The target was a CRAL/TRIO N-terminal domain-containing protein from spiders of the superfamily Araneoidea, possibly just one domain of it. Its sequence was: MFLPEDVTPEEKKVVEELRKRTQADLTPKLLEDETLFYRFCKARDFKLEEAEAMLRKHIIWREENQIDTILTEYKPLEVRK

The site lay on helices, where many charged side chains surrounded a small hydrophobic patch. The binder was a nanobody, which began as: EVQLLESGGGEVQPGGSLRLSCAASGFTIRLYATSWYRQAPGKQREWVSTIRILGETYYAESVKGRFTISRDNAKNTLYLQMSSLRAEDTAVYYCAKVRSLPSGGDYENAPVDYWGQGTLVTVKP

The two are predicted to dock like this:
Amino acid sequence: MFLPEDVTPEEKKVVEELRKRTQADLTPKLLEDETLFYRFCKARDFKLEEAEAMLRKHIIWREENQIDTILTEYKPLEVRK
Amino acid sequence: EVQLLESGGGEVQPGGSLRLSCAASGFTIRLYATSWYRQAPGKQREWVSTIRILGETYYAESVKGRFTISRDNAKNTLYLQMSSLRAEDTAVYYCAKVRSLPSGGDYENAPVDYWGQGTLVTVKP
Repeated sequence: MFLPEDVTPEEKKVVEELRKRTQADLTPKLLEDETLFYRFCKARDFKLEEAEAMLRKHIIWREENQIDTILTEYKPLEVRK
Repeated sequence: EVQLLESGGGEVQPGGSLRLSCAASGFTIRLYATSWYRQAPGKQREWVSTIRILGETYYAESVKGRFTISRDNAKNTLYLQMSSLRAEDTAVYYCAKVRSLPSGGDYENAPVDYWGQGTLVTVKP
């Protein structure tokens, strides 16, 4: 995970906590994004609960729009059980 | 303020069925993993089931095939459908908002942000 040099220790703690809370719900492609957690925290002024909600909406949006599948390979849509 | 309010508990005969409900407020249930736990008298609280944000469901081995976790996002409500109930299922059942899911699928030890008050399920001998 990459952090800019001007990140304060308090801001770093928020970014680390966002990662801990959400990493199990990320796709491999999102996990490869080294600045993901920093960008979501910065967008919400390092307010953890707001950053988490925004990231989780983004995760759902990516799944609903098949973003990772459209860009890397074609597969038939799976029928959800 | 986050609240989780369980209902639907009661007494039931062995082999019977119950549906538990957990009405959530203060957060959007769609966005977080949520779980059921239970605690029998004199025992440690144990994990029962988890539903993840994309809809995948997981169960403790002791309830697999008999219990079904689900949610209604429009009602902001988590459910546990219990069938083929046994005396060992007697417990207070709690719903929970999960803080984070550990790597490797260790749902038993996942940190919990908020607990409900609990609803009692009694399966008669």

All the outcomes here were predicted from complexes that were themselves computer models, so nothing was measured. Residues are numbered sequentially along each chain, not by an antibody scheme.

At the start, the binder's CDR1 loop lay against the target around Arg56 and Lys57, CDR2 reached from target Ala24 and Asp25 to Ile59, Ile60 and Glu63, and CDR3 rested on target Arg21. Each trial mutated the best design so far, the template, and was judged against it.

The first trial changed binder tyrosine 32 to alanine and isoleucine 53 to glutamate. Tyr32 had rested against target Glu52 and Arg56, and Ile53 against target Asp25 and Ile59. The variant was predicted to bind far more weakly, and it could not be placed reliably on the target. Losing the aromatic ring or bringing an acid near Asp25 could each have been responsible.

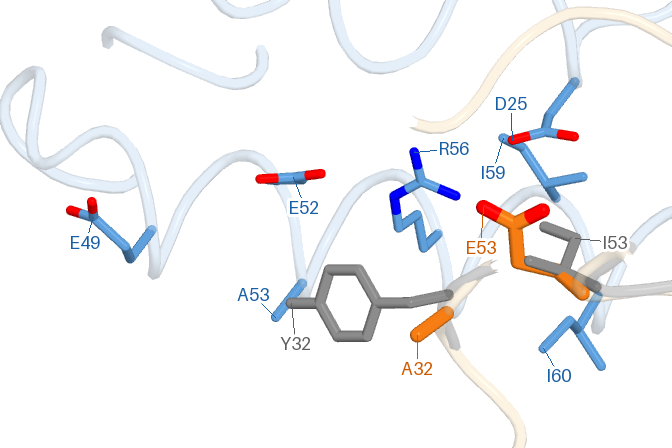
Binder Tyr32 to alanine and Ile53 to glutamate, laid onto the earlier pose near target Asp25, Glu52, Arg56 and Ile59, with old side chains gray, new ones orange and target residues blue. Throughout, dashed lines are the polar contacts of just the one model drawn; the text follows the consensus of the predictions, so the two can differ.

The second trial took binder leucine 31 to histidine and tyrosine 32 to asparagine. Leu31 had contacted target Arg56 and Lys57, with a backbone hydrogen bond to Arg56, which Tyr32 also touched. This pair was expected to reduce affinity greatly. Again no dependable pose emerged, perhaps because polar replacements could not supply the same packing surface.

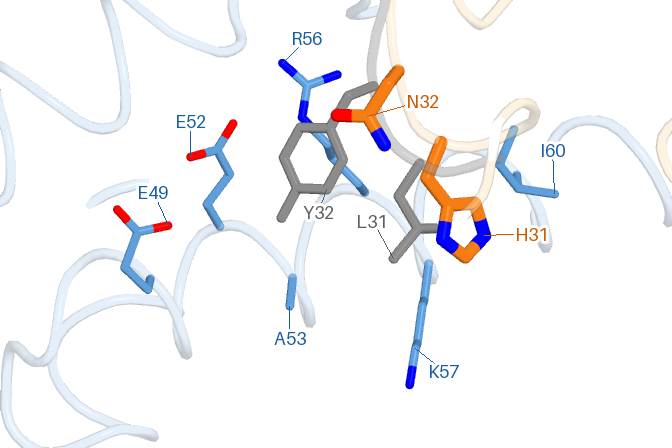
Binder Leu31 to histidine and Tyr32 to asparagine, with target Glu52, Arg56 and Lys57.

Next came binder alanine 33 to glycine, at a position with no lasting target contact. The mutation was predicted to be deleterious. Gly33 grazed target Arg56, and binder Ile53 and Leu54 actually gained packing, so the contacts did not explain the loss. Glycine may have loosened the loop.

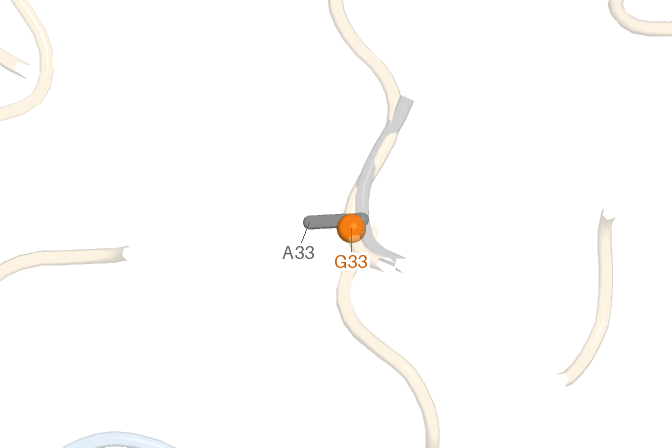
Binder Ala33 to glycine, with no target residue close enough to draw.

The fourth trial changed binder threonine 28 to glutamate. The threonine had made no consistent contact with the target. This variant was predicted to bind more tightly and became the template. Glu28 formed a salt bridge with target Lys57, while binder Arg30 lost its packing on target Ile60 and its salt bridge to target Glu64. The new charge pair apparently outweighed those losses.

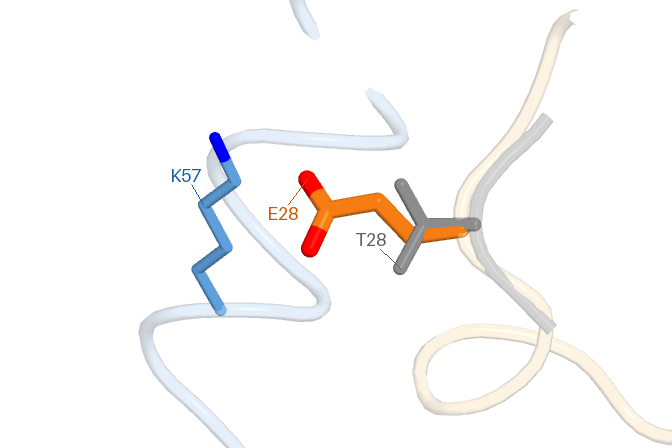
Binder Thr28 to glutamate, beside target Lys57.

In the fifth trial, binder arginine 99 went to serine. Arg99 had lain against target Arg21, putting two positive charges close together. Binding was predicted to be much weaker. Ser99 had no stable hold on the target, which suggested that the long side chain's packing was worth more than relief from repulsion.

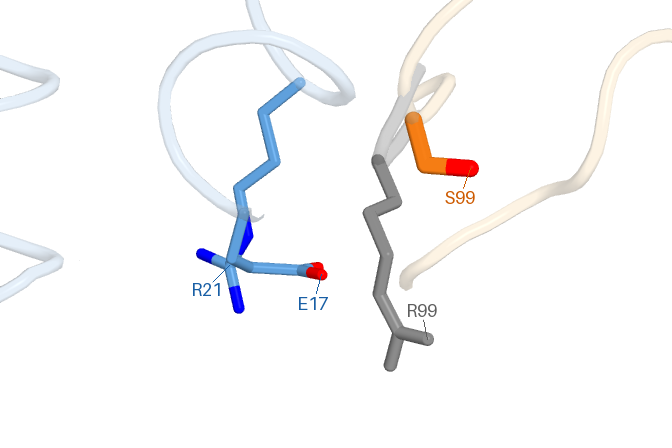
Binder Arg99 to serine, with target Glu17 and Arg21.

The sixth trial combined binder tyrosine 32 to isoleucine with leucine 101 to isoleucine. Tyr32 had covered target Glu52 and Arg56, while Leu101 only brushed target Ala24 and Asp25. The combination was predicted to be strongly deleterious. Ile32 kept Arg56 but lost Glu52, Ile101 brushed only Ala24, and the salt bridge from binder Glu28 disappeared. A smaller side chain at 32 probably could not span both target residues, though this trial alone did not separate the mutations.

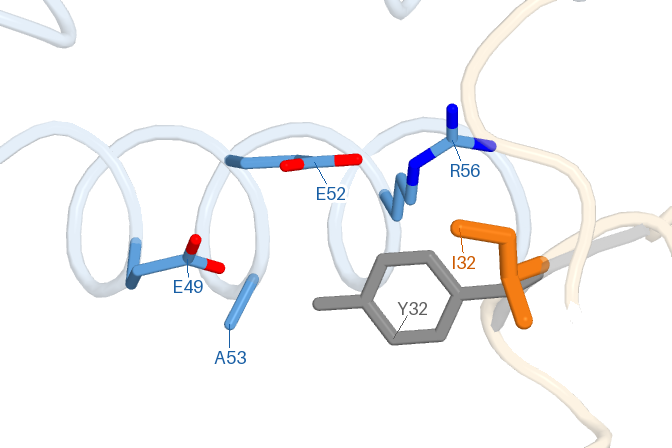
Binder Tyr32 to isoleucine, near target Glu52 and Arg56.

The seventh trial paired binder glutamate 56 to serine with the same leucine 101 to isoleucine. Glu56 had no regular target partner, and Leu101 had its glancing contacts with target Ala24 and Asp25. Together they were expected to enhance affinity, and both entered the template. Ser56 did not engage the target and Ile101 merely skimmed Ala24, so the contacts offered no clear explanation.

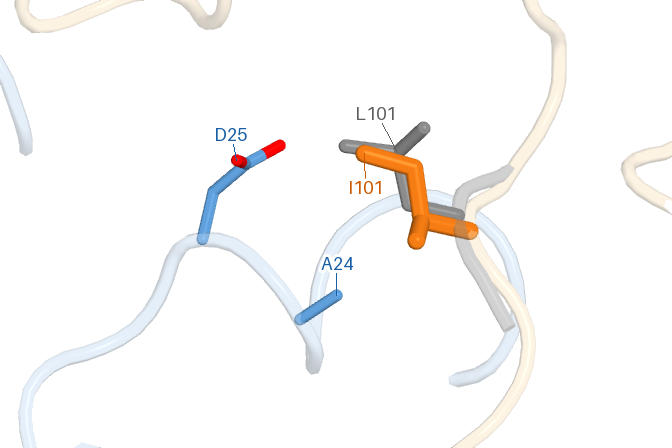
Binder Leu101 to isoleucine, with target Ala24 and Asp25.

The eighth trial changed binder arginine 30 to valine and arginine 52 to lysine. Arg30 had lightly touched target Lys57 and Ile60, whereas Arg52 had hydrogen-bonded to the backbone of target Ala24 and formed a salt bridge with Asp25. The variant was predicted to bind much more weakly. Val30 settled against Ile60, and binder Ile53 shifted from target Ile59 to Arg56 and Ile60. Lys52 kept the hydrogen bond but lost the salt bridge, a plausible cause that was not isolated here.

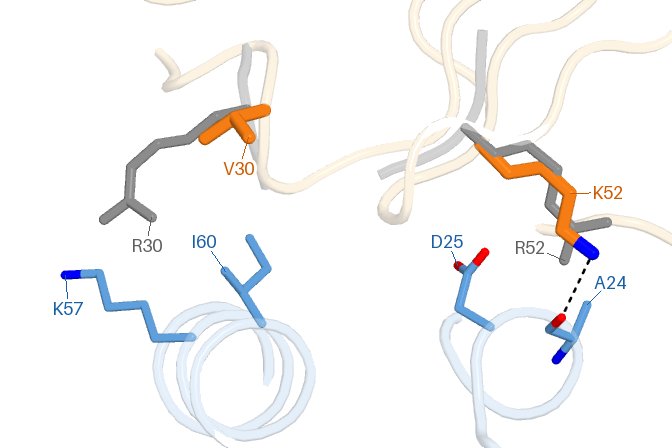
Binder Arg30 to valine and Arg52 to lysine, with target Ala24, Asp25, Lys57 and Ile60.

Binder threonine 34 to methionine followed, at a position without steady target contact. It was predicted to be neutral and was not kept. Methionine did not engage the target either, which probably explained the indifference.

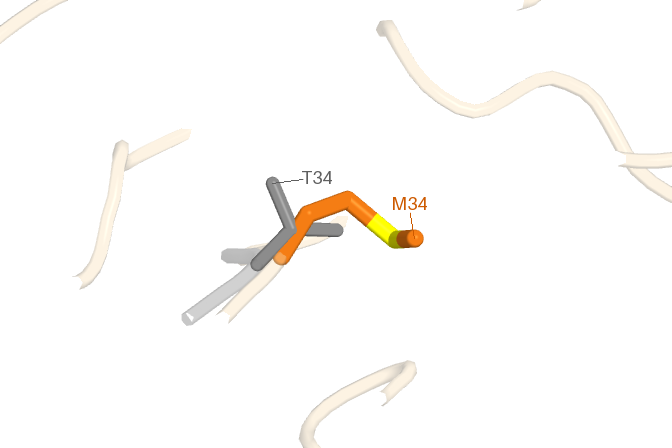
Binder Thr34 to methionine, with no target residue within drawing range.

The tenth trial took binder arginine 99 to glycine and isoleucine 101 to threonine. Arg99 had leaned on target Arg21, and Ile101 had grazed target Ala24. These mutations were expected to reduce affinity sharply. Gly99 scarcely reached Arg21, although Thr101 packed against Ala24 and hydrogen-bonded to target Asp25, and binder Arg30 and Ile53 gained packing. Given the earlier serine result, losing Arg99 was the likelier cause.

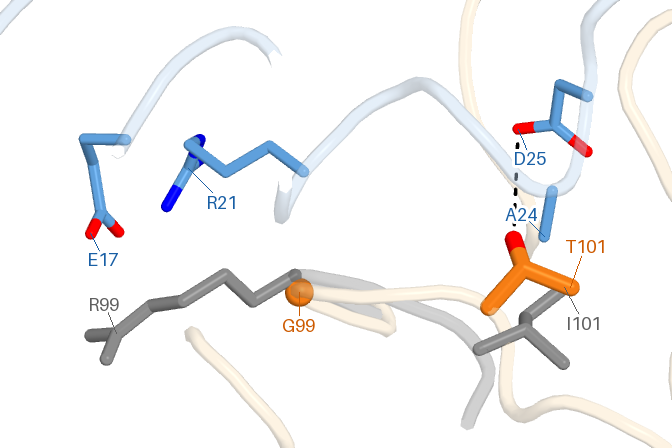
Binder Arg99 to glycine and Ile101 to threonine, with target Arg21, Ala24 and Asp25.

The eleventh trial changed binder arginine 52 to valine, replacing the residue that held target Ala24 and Asp25. Weaker binding was predicted. Val52 made only a faint contact with Asp25, and its short, nonpolar side chain could supply neither the hydrogen bond nor the salt bridge, presumably the source of the loss.

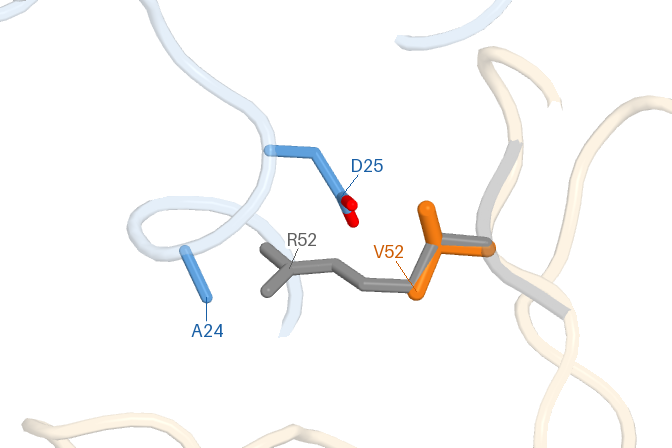
Binder Arg52 to valine, beside target Ala24 and Asp25.

Then came binder asparagine 109 to lysine, at a CDR3 position with no persistent target contact. Affinity was expected to stay about the same, and the template stood. Lys109 found no target partner, so its added charge seemingly mattered little.

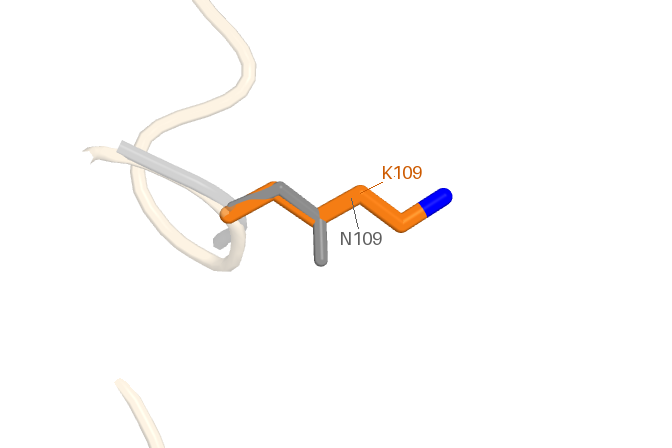
Binder Asn109 to lysine, with no target residue near enough to show.

The thirteenth trial changed binder arginine 52 to histidine, again replacing the partner of target Ala24 and Asp25. This was predicted to be deleterious. His52 hydrogen-bonded to Asp25, and binder Asp113 gained a salt bridge with target Arg21. Still, the shorter, mostly uncharged histidine apparently could not match arginine's hold on both an acid and the backbone.

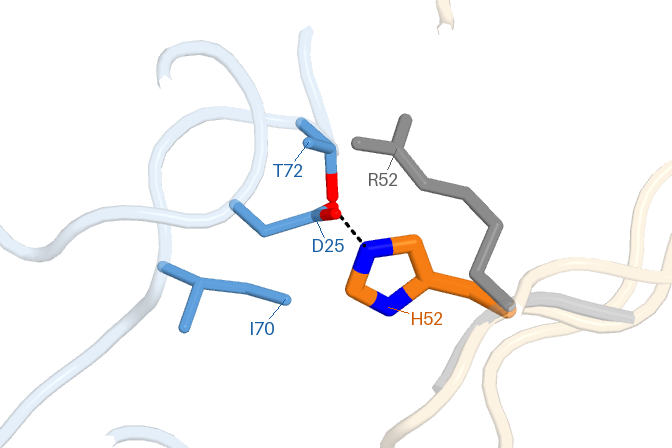
Binder Arg52 to histidine, with the old binder laid onto the new pose and target Asp25, Ile70 and Thr72 drawn.

The fourteenth trial returned binder serine 56 to glutamate. The serine had made no sustained target contact. The reversal was predicted to be neutral, so the template kept serine. Glutamate likewise found no partner. By inference, the seventh trial's gain came mainly from Ile101, and the sixth trial's loss from replacing Tyr32.

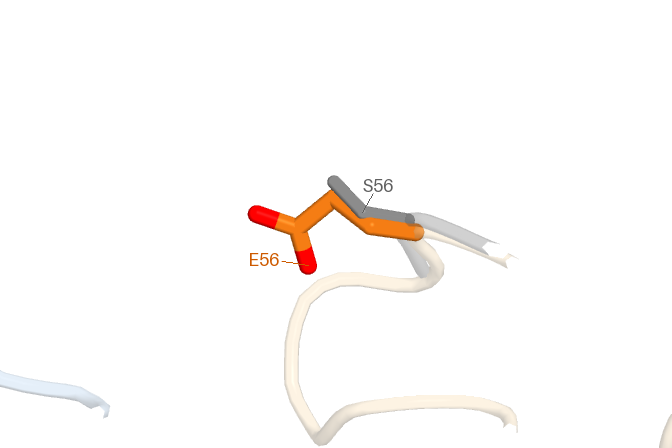
Binder Ser56 to glutamate, with no target residue close enough to appear.

In the fifteenth trial, binder leucine 31 went to valine. Leu31 had nestled against target Arg56 and Lys57, its backbone hydrogen-bonded to Arg56. The variant was predicted to bind far more weakly. Val31 still contacted both residues, but the hydrogen bond was gone. Valine is shorter and branches next to the backbone, which may have disturbed the loop's position.

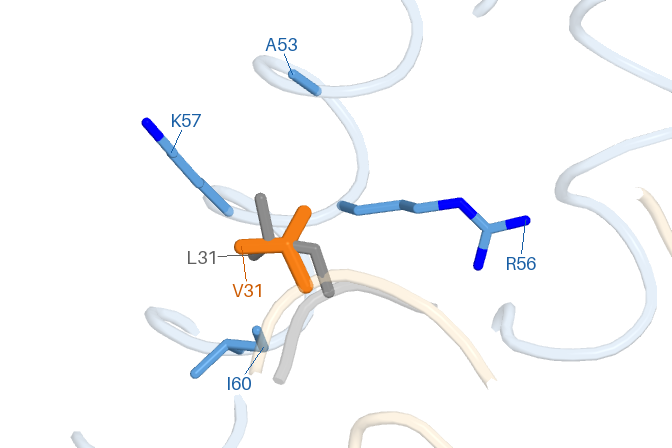
Binder Leu31 to valine, with target Ala53, Arg56, Lys57 and Ile60.

The sixteenth trial joined binder isoleucine 53 to phenylalanine with arginine 99 to leucine. Ile53 had contacted target Asp25 and Ile59, and Arg99 target Arg21. The pair was expected to reduce affinity. Phe53 kept both contacts and added target Arg56 and Ile60, Leu99 still lay against Arg21, and binder Arg30 came near the like charge of target Lys57. That repulsion, the ring's bulk or the missing arginine could each have contributed.

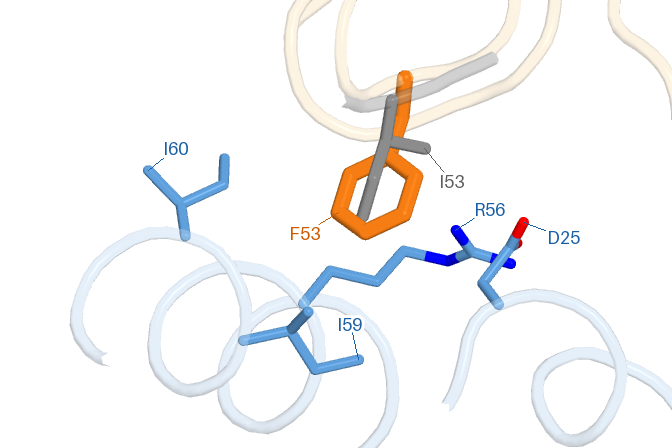
Binder Ile53 to phenylalanine, among target Asp25, Arg56, Ile59 and Ile60.

The seventeenth trial changed binder glutamate 28 to threonine and proline 111 to threonine. In this template Glu28 only brushed target Lys57, and Pro111 had no stable target contact. The mutations were predicted to be highly deleterious. Neither threonine engaged the target; binder Arg30 regained target Ile60, while binder Ser100 lost target Arg21. Removing the acid near Lys57, or a proline that perhaps shaped CDR3, might have explained it.

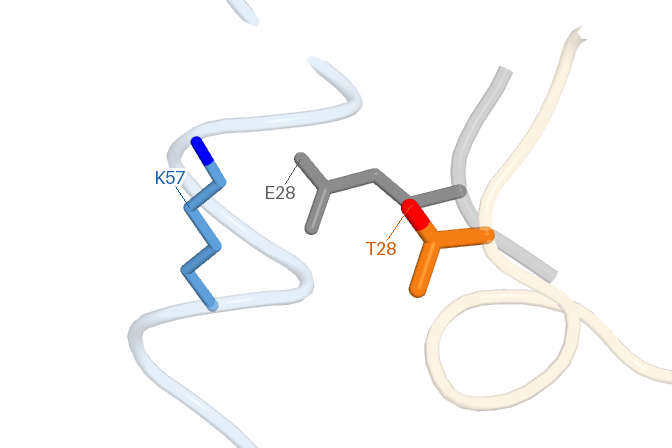
Binder Glu28 to threonine, beside target Lys57.

The eighteenth trial took binder arginine 30 to histidine. Arg30 had just skimmed target Lys57 and Ile60. Binding was predicted to be essentially unchanged, and the template stayed. His30 grazed Ile60, binder Ile53 added packing on target Arg56 and Ile60, and binder Asp113 formed a salt bridge with target Arg21. Position 30 seemed peripheral, and the extra contacts brought no evident benefit.

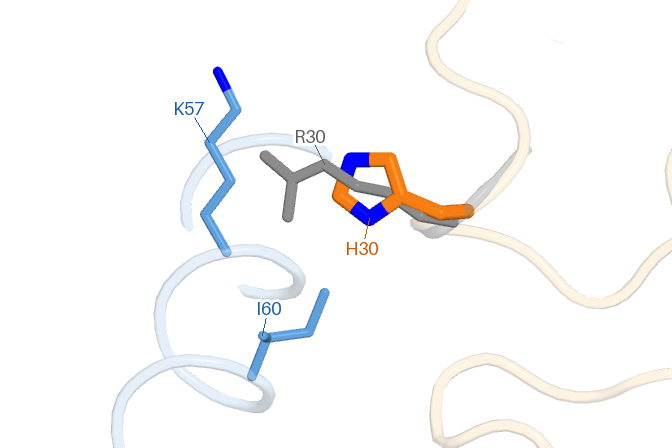
Binder Arg30 to histidine, with target Lys57 and Ile60.

The best design overall was therefore the seventh trial's, carrying threonine 28 to glutamate, glutamate 56 to serine and leucine 101 to isoleucine. It was predicted to bind far more tightly than the starting nanobody, with a confidently modelled interface. Its sequence was: EVQLLESGGGEVQPGGSLRLSCAASGFEIRLYATSWYRQAPGKQREWVSTIRILGSTYYAESVKGRFTISRDNAKNTLYLQMSSLRAEDTAVYYCAKVRSIPSGGDYENAPVDYWGQGTLVTVKP

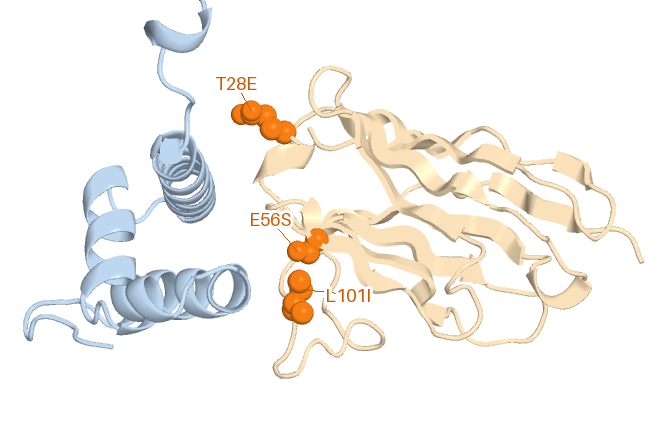
The whole final complex, with the target pale blue, the binder pale orange and the side chains that differ from the start as orange spheres.

So what did this target want from a binder? In CDR1, the predictions favored leucine at 31 against target Arg56 and Lys57, with its backbone hydrogen bond intact, and a tyrosine ring at 32 spanning target Glu52 and Arg56. They also favored an acid at 28, near target Lys57. In CDR2, they preferred arginine at 52, holding target Ala24 and Asp25. Binder Ile53 and Leu54 covered the hydrophobic patch at target Ile59 and Ile60, although 53 was never changed alone and 54 never at all. In CDR3, they favored the long arginine at 99, lying with Ser100 against target Arg21 despite the like charge, and isoleucine over leucine at 101.

Binder positions 30, 34, 56 and 109 tolerated the single mutations tried. The changes to avoid, by these predictions, were shortening the side chains at 31, 32, 52 or 99 and putting glycine at 33. Extra contacts elsewhere did not make up for such losses.